# Mutating an antibody Fv against a helix-turn-helix protein

A tyrosine on one of the target's helices marks this site, with a run of arginines just beyond it. The target is a helix-turn-helix DNA binding domain protein from Streptomycetaceae. All structures and binding changes here came from computer prediction, and none was measured in the lab.

Target sequence: MTEEETVTRLKEAAKAKRDAEEAAAKQFEAAVVDALRSGLKPAKVADATGYSYETIRRIARANDIGRLREPTVTSRKKAQPGGDSPA

Starting Fv: VH: QVQLQQSGAELAKPGASVNLSCKASGYTFTDNFMHWVKQRPGQGLEWIGYIDPEEDYISYNQQFKDKATLTADKSSSTAYMQLSRLTYEDSSVYYCARRIFDPDTDITGLDVWGTGTTVTVSS VL: DVLMTQIPLSLPVSLGDQASISCRSSQNLLNPLREDELEWYLQKPGQSPKLLIYKASNRFSGVPDRFSGSGSGTDFTLKISRVEAEDLGVYYCFQAFQTPYTFGSGTKLEIK

Predicted complex (target, then binder):
Amino acid sequence: MTEEETVTRLKEAAKAKRDAEEAAAKQFEAAVVDALRSGLKPAKVADATGYSYETIRRIARANDIGRLREPTVTSRKKAQPGGDSPA
Amino acid sequence: QVQLQQSGAELAKPGASVNLSCKASGYTFTDNFMHWVKQRPGQGLEWIGYIDPEEDYISYNQQFKDKATLTADKSSSTAYMQLSRLTYEDSSVYYCARRIFDPDTDITGLDVWGTGTTVTVSS
Amino acid sequence: DVLMTQIPLSLPVSLGDQASISCRSSQNLLNPLREDELEWYLQKPGQSPKLLIYKASNRFSGVPDRFSGSGSGTDFTLKISRVEAEDLGVYYCFQAFQTPYTFGSGTKLEIK
Repeated sequence: MTEEETVTRLKEAAKAKRDAEEAAAKQFEAAVVDALRSGLKPAKVADATGYSYETIRRIARANDIGRLREPTVTSRKKAQPGGDSPA
Repeated sequence: QVQLQQSGAELAKPGASVNLSCKASGYTFTDNFMHWVKQRPGQGLEWIGYIDPEEDYISYNQQFKDKATLTADKSSSTAYMQLSRLTYEDSSVYYCARRIFDPDTDITGLDVWGTGTTVTVSS
Repeated sequence: DVLMTQIPLSLPVSLGDQASISCRSSQNLLNPLREDELEWYLQKPGQSPKLLIYKASNRFSGVPDRFSGSGSGTDFTLKISRVEAEDLGVYYCFQAFQTPYTFGSGTKLEIK
């Protein structure tokens, strides 16, 4: 194998490694999302994966699980689903 | 204009308890974790723990688990820390700090800090 | 627990100098999303700490571009290209990778 062929193979291997790392990260995030959407509490996901509760909550918020933004109608604190809460 | 307003200085005797408050304004209180940090006079920063007011989850630094009790009151947008069985080692400034999570901008960090509450334990 | 080691502990400078502060973690801080959970804070005398850098290299809003963060994994650096009087204080690195979250011991940036 020529030096030129060896360098080409190394470049291909480096790209394959980066692609695999990216794919694994996406697969892990998808698994966390699936668990959270199935109703598993973030604390249990953290315990199972070995990552911090904060990391799991960041993944949840990035995937629109739970409340990620302030409501666009910001003046209505007592307007809640399923009931009237005059405070 | 996000603000964290901390309660005033505390003077306490050894063995007593004190309650520190951190009132949040300018954002939806349940959107972000509230962290607590200790700083002894002339020394560095120590992480105590945080509370997630949305899920009522609390994480403690194990060194503070028997010292600090974190709570939050959603109706008043206020986080609390009780320090119990005070010793001279508890004399410090205590900060609350909001931890931002913004998935749209990917910003994260302790972006707003209170001005601190000084606790002095003296006989 | 993740140990955060800062070097130097004290950094005397003249105004206009470049300053460089090193932070090393005992564990890799790269999270599952491939982000370094490393932040830099400045505490000026008599003030609360302020966020400067998040995710190792991103400047927080309002932080001057003379501040730059670099590094990944276990070795991180904060650089100040031209120190100004308002930059004096104690700099802390902070890991938010694994609880308990931990600060470095601090680097005091002071006039020589």

Numbering is sequential along each chain, and VH or VL marks antibody residues. Initially, VH Phe33, Asp52 and Tyr57 surrounded target Tyr53, acidic side chains met target Arg57, Arg58 and Arg61, and CDR-L1 lay against target Phe28 and Tyr51. Each candidate was built on the incumbent, the best design so far, and compared with it.

## VH Asp52 to Asn

This CDR-H2 mutation was predicted to impair binding. Aspartate had packed against target Tyr53, hydrogen-bonded to it and formed a salt bridge with Arg57. Asparagine kept only the hydrogen bond, and the pose shifted. The charge probably mattered, and aspartate stayed.

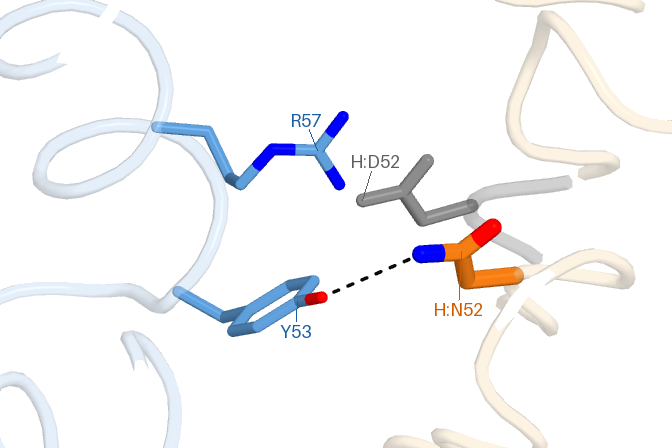
VH Asp52 to Asn beside target Tyr53 and Arg57, with the old side chain gray, the new one orange and target residues blue. Only one of the repeated predictions is pictured each time, with dashes for its possible hydrogen bonds; the text counts only contacts that most of the models share.

## VL Tyr101 to Leu

Predicted affinity decreased with leucine at this CDR-L3 position. Tyrosine had packed against target Glu54 and hydrogen-bonded to it, which a leucine side chain cannot do. The rejected candidate could not be placed reliably, so that explanation remained tentative.

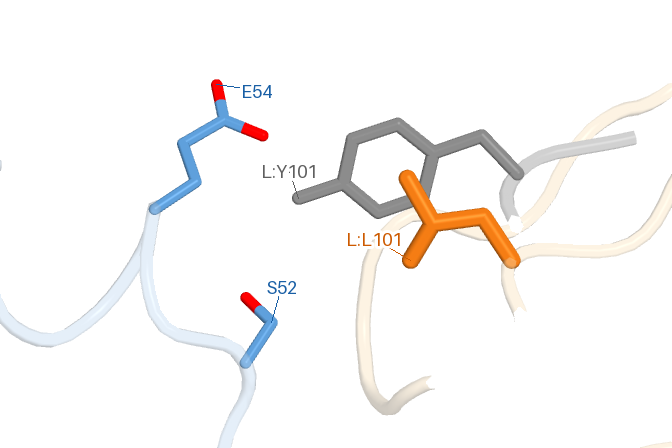
VL Tyr101 to Leu, with target Ser52 and Glu54.

## VL Arg34 to Tyr

This CDR-L1 mutation was predicted to be neutral. Tyrosine gave up the salt bridge to target Glu21 but packed against Glu21 and Ala25 in a shifted pose. Packing may have offset the lost charge pair. The incumbent stayed.

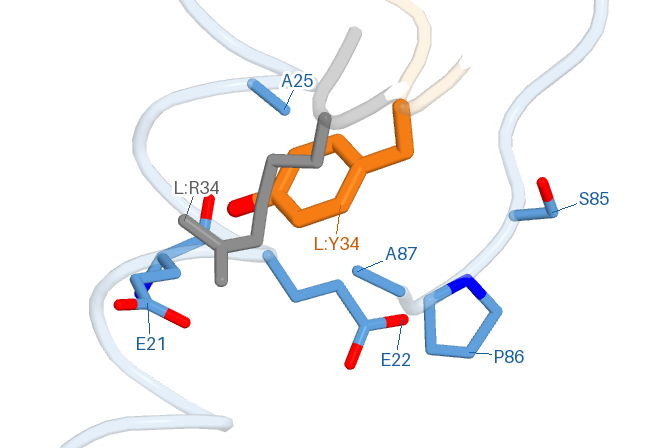
VL Arg34 to Tyr near target Glu21, Glu22 and Ala25.

## VH Tyr57 to Ser

Serine at this CDR-H2 position was predicted to destabilize the complex. The original ring had rested against target Tyr53, whereas serine made no consistent contact and the Fv took a different pose. The ring, which was retained, probably helped seat the antibody.

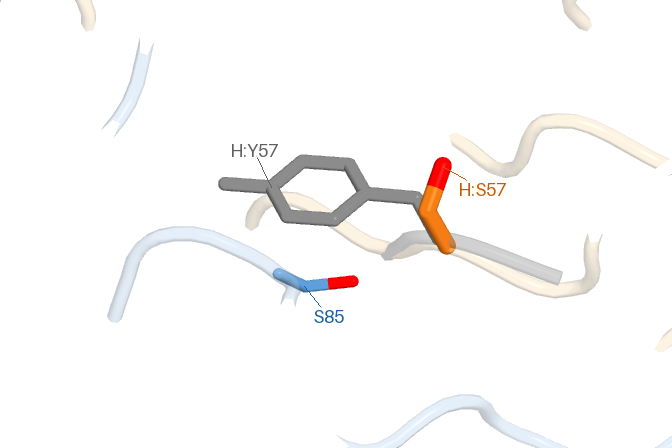
VH Tyr57 to Ser, with the old binder laid onto the new pose and target Ser85 shown.

## VH Asn32 to Asp

This CDR-H1 mutation was predicted to be beneficial. Asparagine had only grazed target Arg61, but the similarly sized aspartate formed salt bridges with Arg61 and Arg69. Neighboring VH Thr30 and Asp31 also gained contacts along the target loop from Arg67 to Glu70. A negative charge between arginines apparently helped engage that loop, and this candidate became the incumbent.

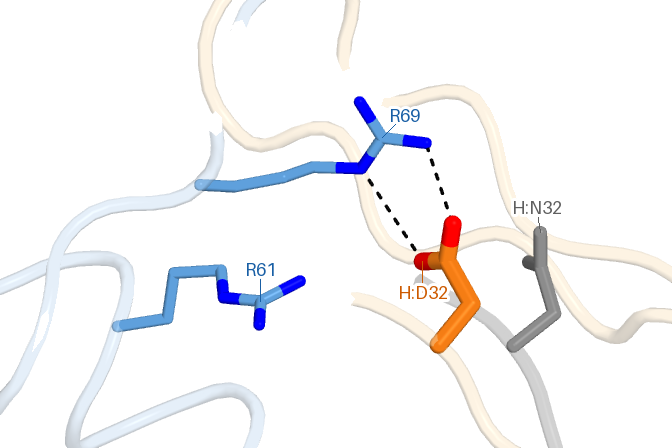
VH Asn32 to Asp, with target Arg61 and Arg69.

## VH Asp52 to Ser, VH Asp104 to Glu and VL Asn58 to Gly

The combination was inferior by the score and was dropped. VH Ser52 still packed on target Tyr53 but replaced the Arg57 salt bridge with a hydrogen bond. VH Asp104 had only brushed target Lys78, glutamate there made no lasting contact, and neither residue at VL position 58 engaged the target. The lost salt bridge echoed the asparagine result, though no single mutation could be blamed.

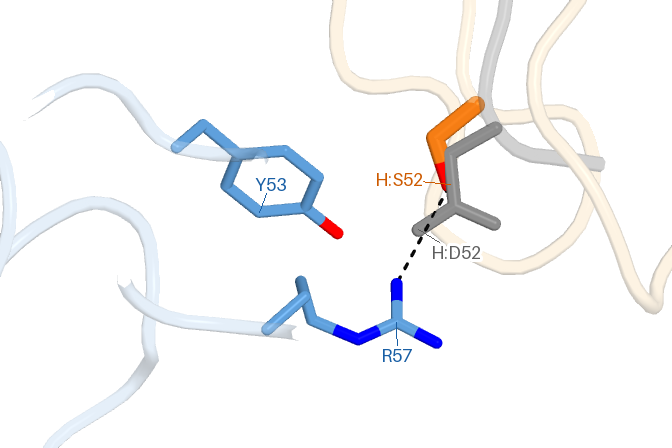
VH Asp52 to Ser, with target Tyr53 and Arg57.

## VH Asp106 to Gln

Predicted affinity was essentially unchanged by this CDR-H3 mutation. Neither side chain held a contact with the target, so removing the charge probably cost little. Aspartate remained.

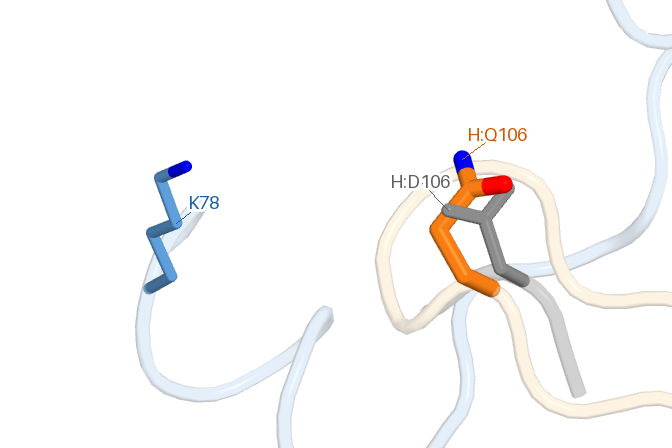
VH Asp106 to Gln, shown with target Lys78.

## VL Arg34 to Leu

Leucine here was predicted to improve binding. In this incumbent, arginine packed on target Glu21 and Ala25 without its earlier salt bridge, while leucine packed on Glu22 and Ala25. A compact nonpolar group may have suited this helix face better than long arginine or bulky tyrosine, although tyrosine was tested in an earlier background. Leucine was carried forward.

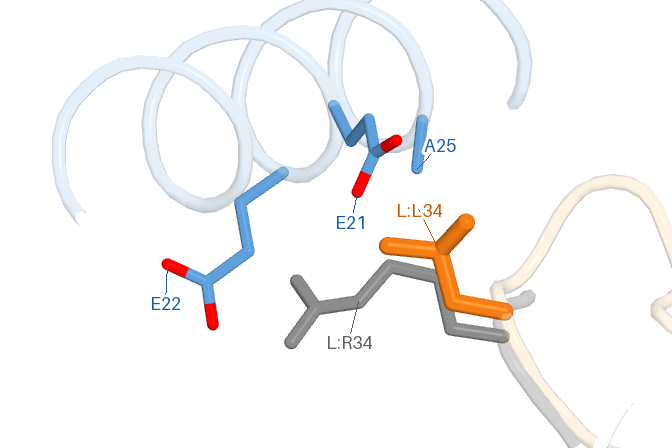
VL Arg34 to Leu beside target Glu21, Glu22 and Ala25.

## VH Glu55 to Tyr

This CDR-H2 mutation was predicted to stabilize the complex. Glutamate had by now only marginal contact with target Tyr53 and Arg57. Tyrosine packed against Arg57, plausibly because an aromatic face suits arginine's flat, charged end. VH Phe101 also reached target Arg57 and VH Thr108 reached Arg58, though VL Tyr101 lost its packing on target Glu54. The candidate became the incumbent.

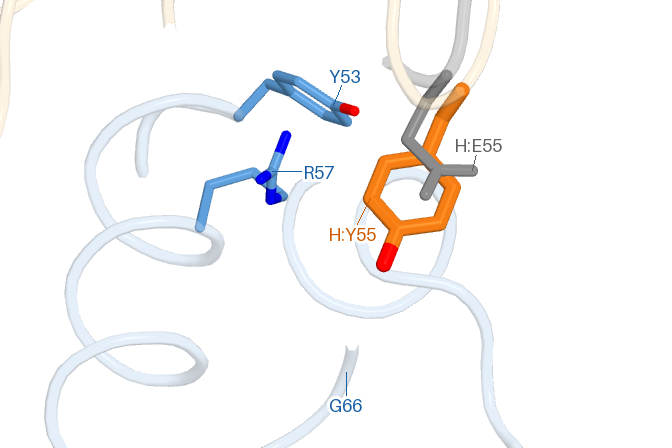
VH Glu55 to Tyr, with target Tyr53, Arg57 and Gly66.

## VL Pro32 to Thr

Predicted affinity fell sharply with this CDR-L1 mutation. Proline had packed on target Phe28, Tyr51 and Thr55. Threonine lost Thr55, and neighboring VL Leu33 lost target Glu29. A small polar side chain may have covered this largely hydrophobic patch poorly, though the modest contact changes did not fully explain so large a drop. The incumbent stayed.

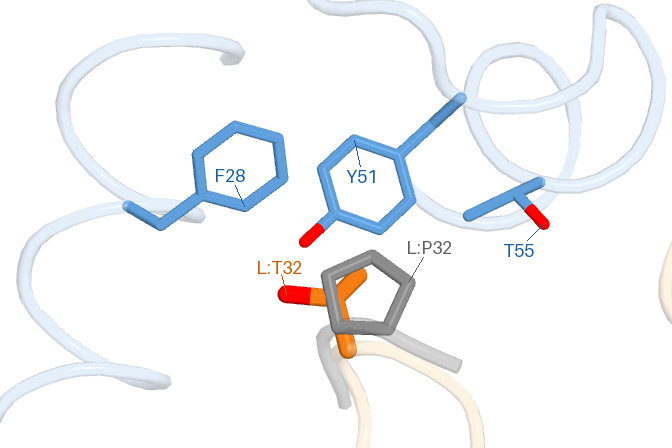
VL Pro32 to Thr, with target Phe28, Tyr51 and Thr55.

## VH Phe101 to Gly

Glycine at this CDR-H3 position was predicted to be strongly deleterious. Phenylalanine had packed against target Arg57, Arg58 and Arg61, with a backbone hydrogen bond to Arg61. Glycine scarcely reached Arg61, and the pose shifted. New salt bridges elsewhere did not compensate, suggesting that these arginines needed packing as well as countercharges. Phenylalanine was kept.

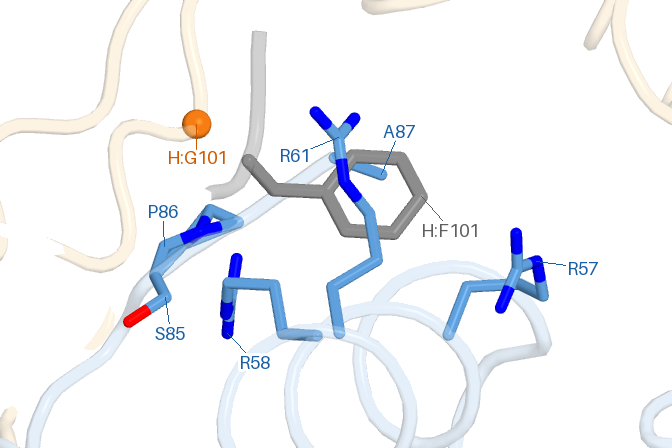
VH Phe101 to Gly, with target Arg57, Arg58 and Arg61.

## VH Thr28 to His, VH Thr105 to Tyr and VL Pro32 to Tyr

Together these mutations were superior by the score. In CDR-H1, VH His28 traded threonine's hydrogen bond to target Glu70 for a hydrogen bond and packing with Arg67, which VH Thr30 and Glu54 released. In CDR-H3, VH Tyr105 kept the contact with target Ser75 and added Pro71.

VL Tyr32 preserved proline's contacts, extended to target Ala25, Glu29 and Ile59, and hydrogen-bonded to Glu29. Unlike threonine, it appeared to fill the patch, but its contribution was not isolated. All three mutations were carried forward.

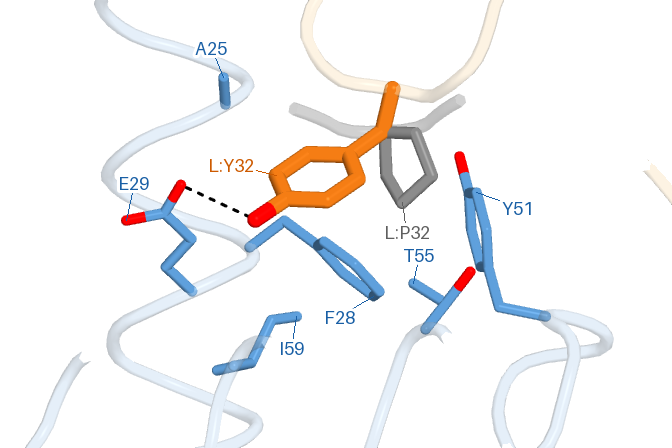
VL Pro32 to Tyr among target Ala25, Phe28, Glu29, Tyr51, Thr55 and Ile59.

## VH Asp52 to Trp, VH Tyr55 to Glu and VH Pro103 to Trp

This set was predicted to impair binding severely and was discarded. In the incumbent, VH Asp52 engaged target Tyr53 and Arg57, VH Tyr55 packed on target Pro42 and Arg57, and VH Pro103 lay against target Arg61 and Ala62. The tryptophans may have crowded the interface, but without a trustworthy pose the cause was unresolved.

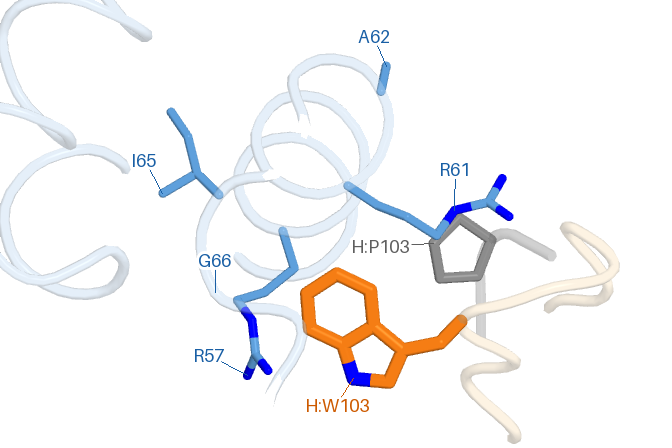
VH Pro103 to Trp near target Arg57, Arg61 and Ala62.

## VH Tyr55 to Asp

Aspartate was predicted to destabilize the complex greatly. It hydrogen-bonded to target Tyr53 but gave up the ring's packing on Pro42 and Arg57, and formed no salt bridge. As with glutamate, an acid here seemed a poor substitute for an aromatic surface, so tyrosine stayed.

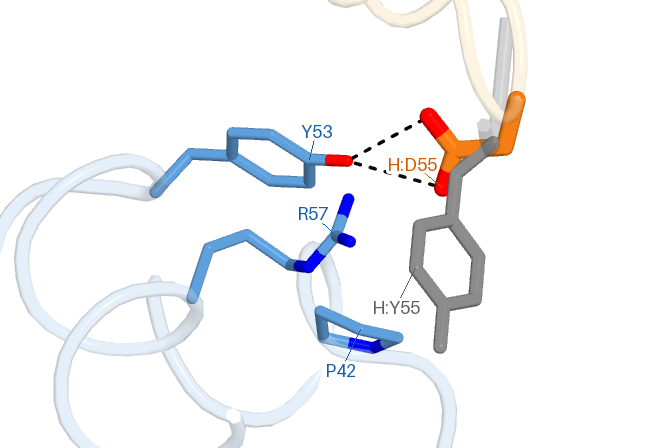
VH Tyr55 to Asp, with target Pro42, Tyr53 and Arg57.

## VH Asp31 to Leu, VH Tyr57 to Phe and VH Arg98 to Ile

Predicted affinity decreased for this combination. VH Leu31 only skimmed target Arg61, losing aspartate's backbone hydrogen bond there, its Arg67 salt bridge and its Arg69 packing. VH Phe57 preserved packing on target Ala43 and Tyr53. VH Ile98 removed a like-charge approach to target Arg69 but also a hydrogen bond to Thr72. The pose shifted, and a looser hold on the target loop was a plausible cause. None of the mutations was kept.

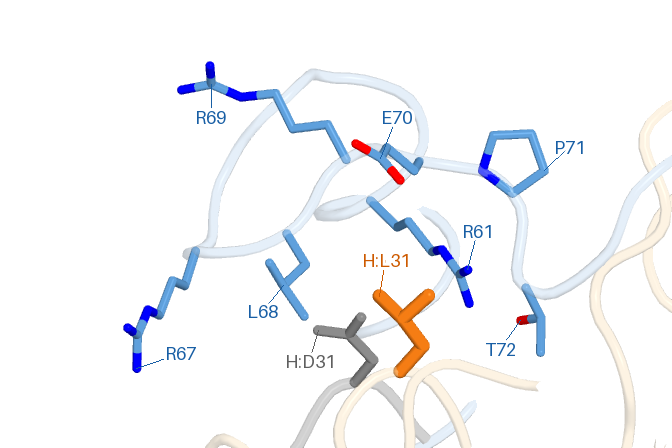
VH Asp31 to Leu, with target Arg61 and the loop from Arg67 to Thr72.

## VH Tyr55 to Lys

Lysine was predicted to be deleterious, though less so than aspartate. It still packed on target Arg57 but lost Pro42, and VH Phe101 lost its contacts with target Arg57 and Arg61. Its long chain may have partly replaced the ring, at the price of bringing a positive charge near arginine. Tyrosine remained.

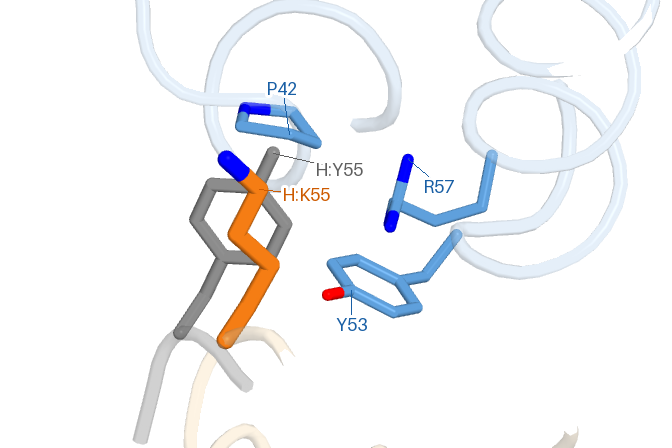
VH Tyr55 to Lys, with target Pro42, Tyr53 and Arg57.

## The resulting design

The best design carried VH Thr28 to His, Asn32 to Asp, Glu55 to Tyr and Thr105 to Tyr, plus VL Pro32 to Tyr and Arg34 to Leu. It was far superior to the start by the score, and its interface was predicted with confidence.

Final Fv: VH: QVQLQQSGAELAKPGASVNLSCKASGYHFTDDFMHWVKQRPGQGLEWIGYIDPEYDYISYNQQFKDKATLTADKSSSTAYMQLSRLTYEDSSVYYCARRIFDPDYDITGLDVWGTGTTVTVSS VL: DVLMTQIPLSLPVSLGDQASISCRSSQNLLNYLLEDELEWYLQKPGQSPKLLIYKASNRFSGVPDRFSGSGSGTDFTLKISRVEAEDLGVYYCFQAFQTPYTFGSGTKLEIK

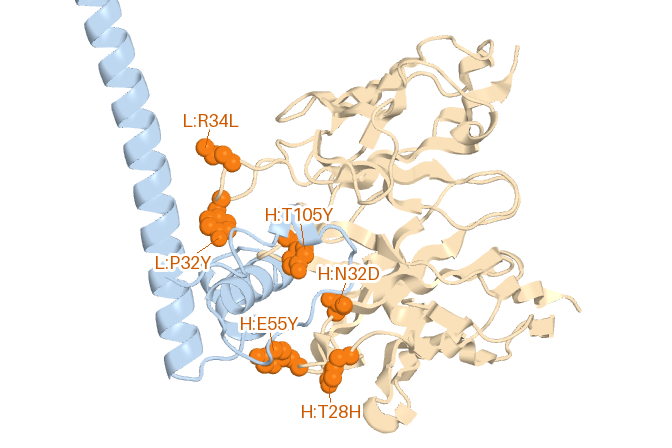
The whole final complex, with the target pale blue, the binder pale orange and side chains that differ from the start as orange spheres.

## What the predictions favored

The target's arginines called for both acids and rings. The predictions favored VH Asp52 at target Arg57 and VH Asp32 between target Arg61 and Arg69, with VH Tyr55 and Phe101 packing against the arginine-rich helix. They also favored a ring at VH position 57 against target Tyr53 and, more tentatively, VL Tyr101 hydrogen-bonding to target Glu54.

On the helix carrying target Ala25, compact VL Leu34 was preferred. VL Tyr32 over target Phe28 and Tyr51, and VH His28 and Tyr105 along the target loop, were supported only as a group.

The changes to avoid were removing the charge at VH position 52, shrinking the rings at VH positions 57 and 101, placing threonine at VL position 32, and putting either charge at VH position 55. An acid was favored where it actually reached an arginine, and mere proximity did not justify giving up aromatic packing.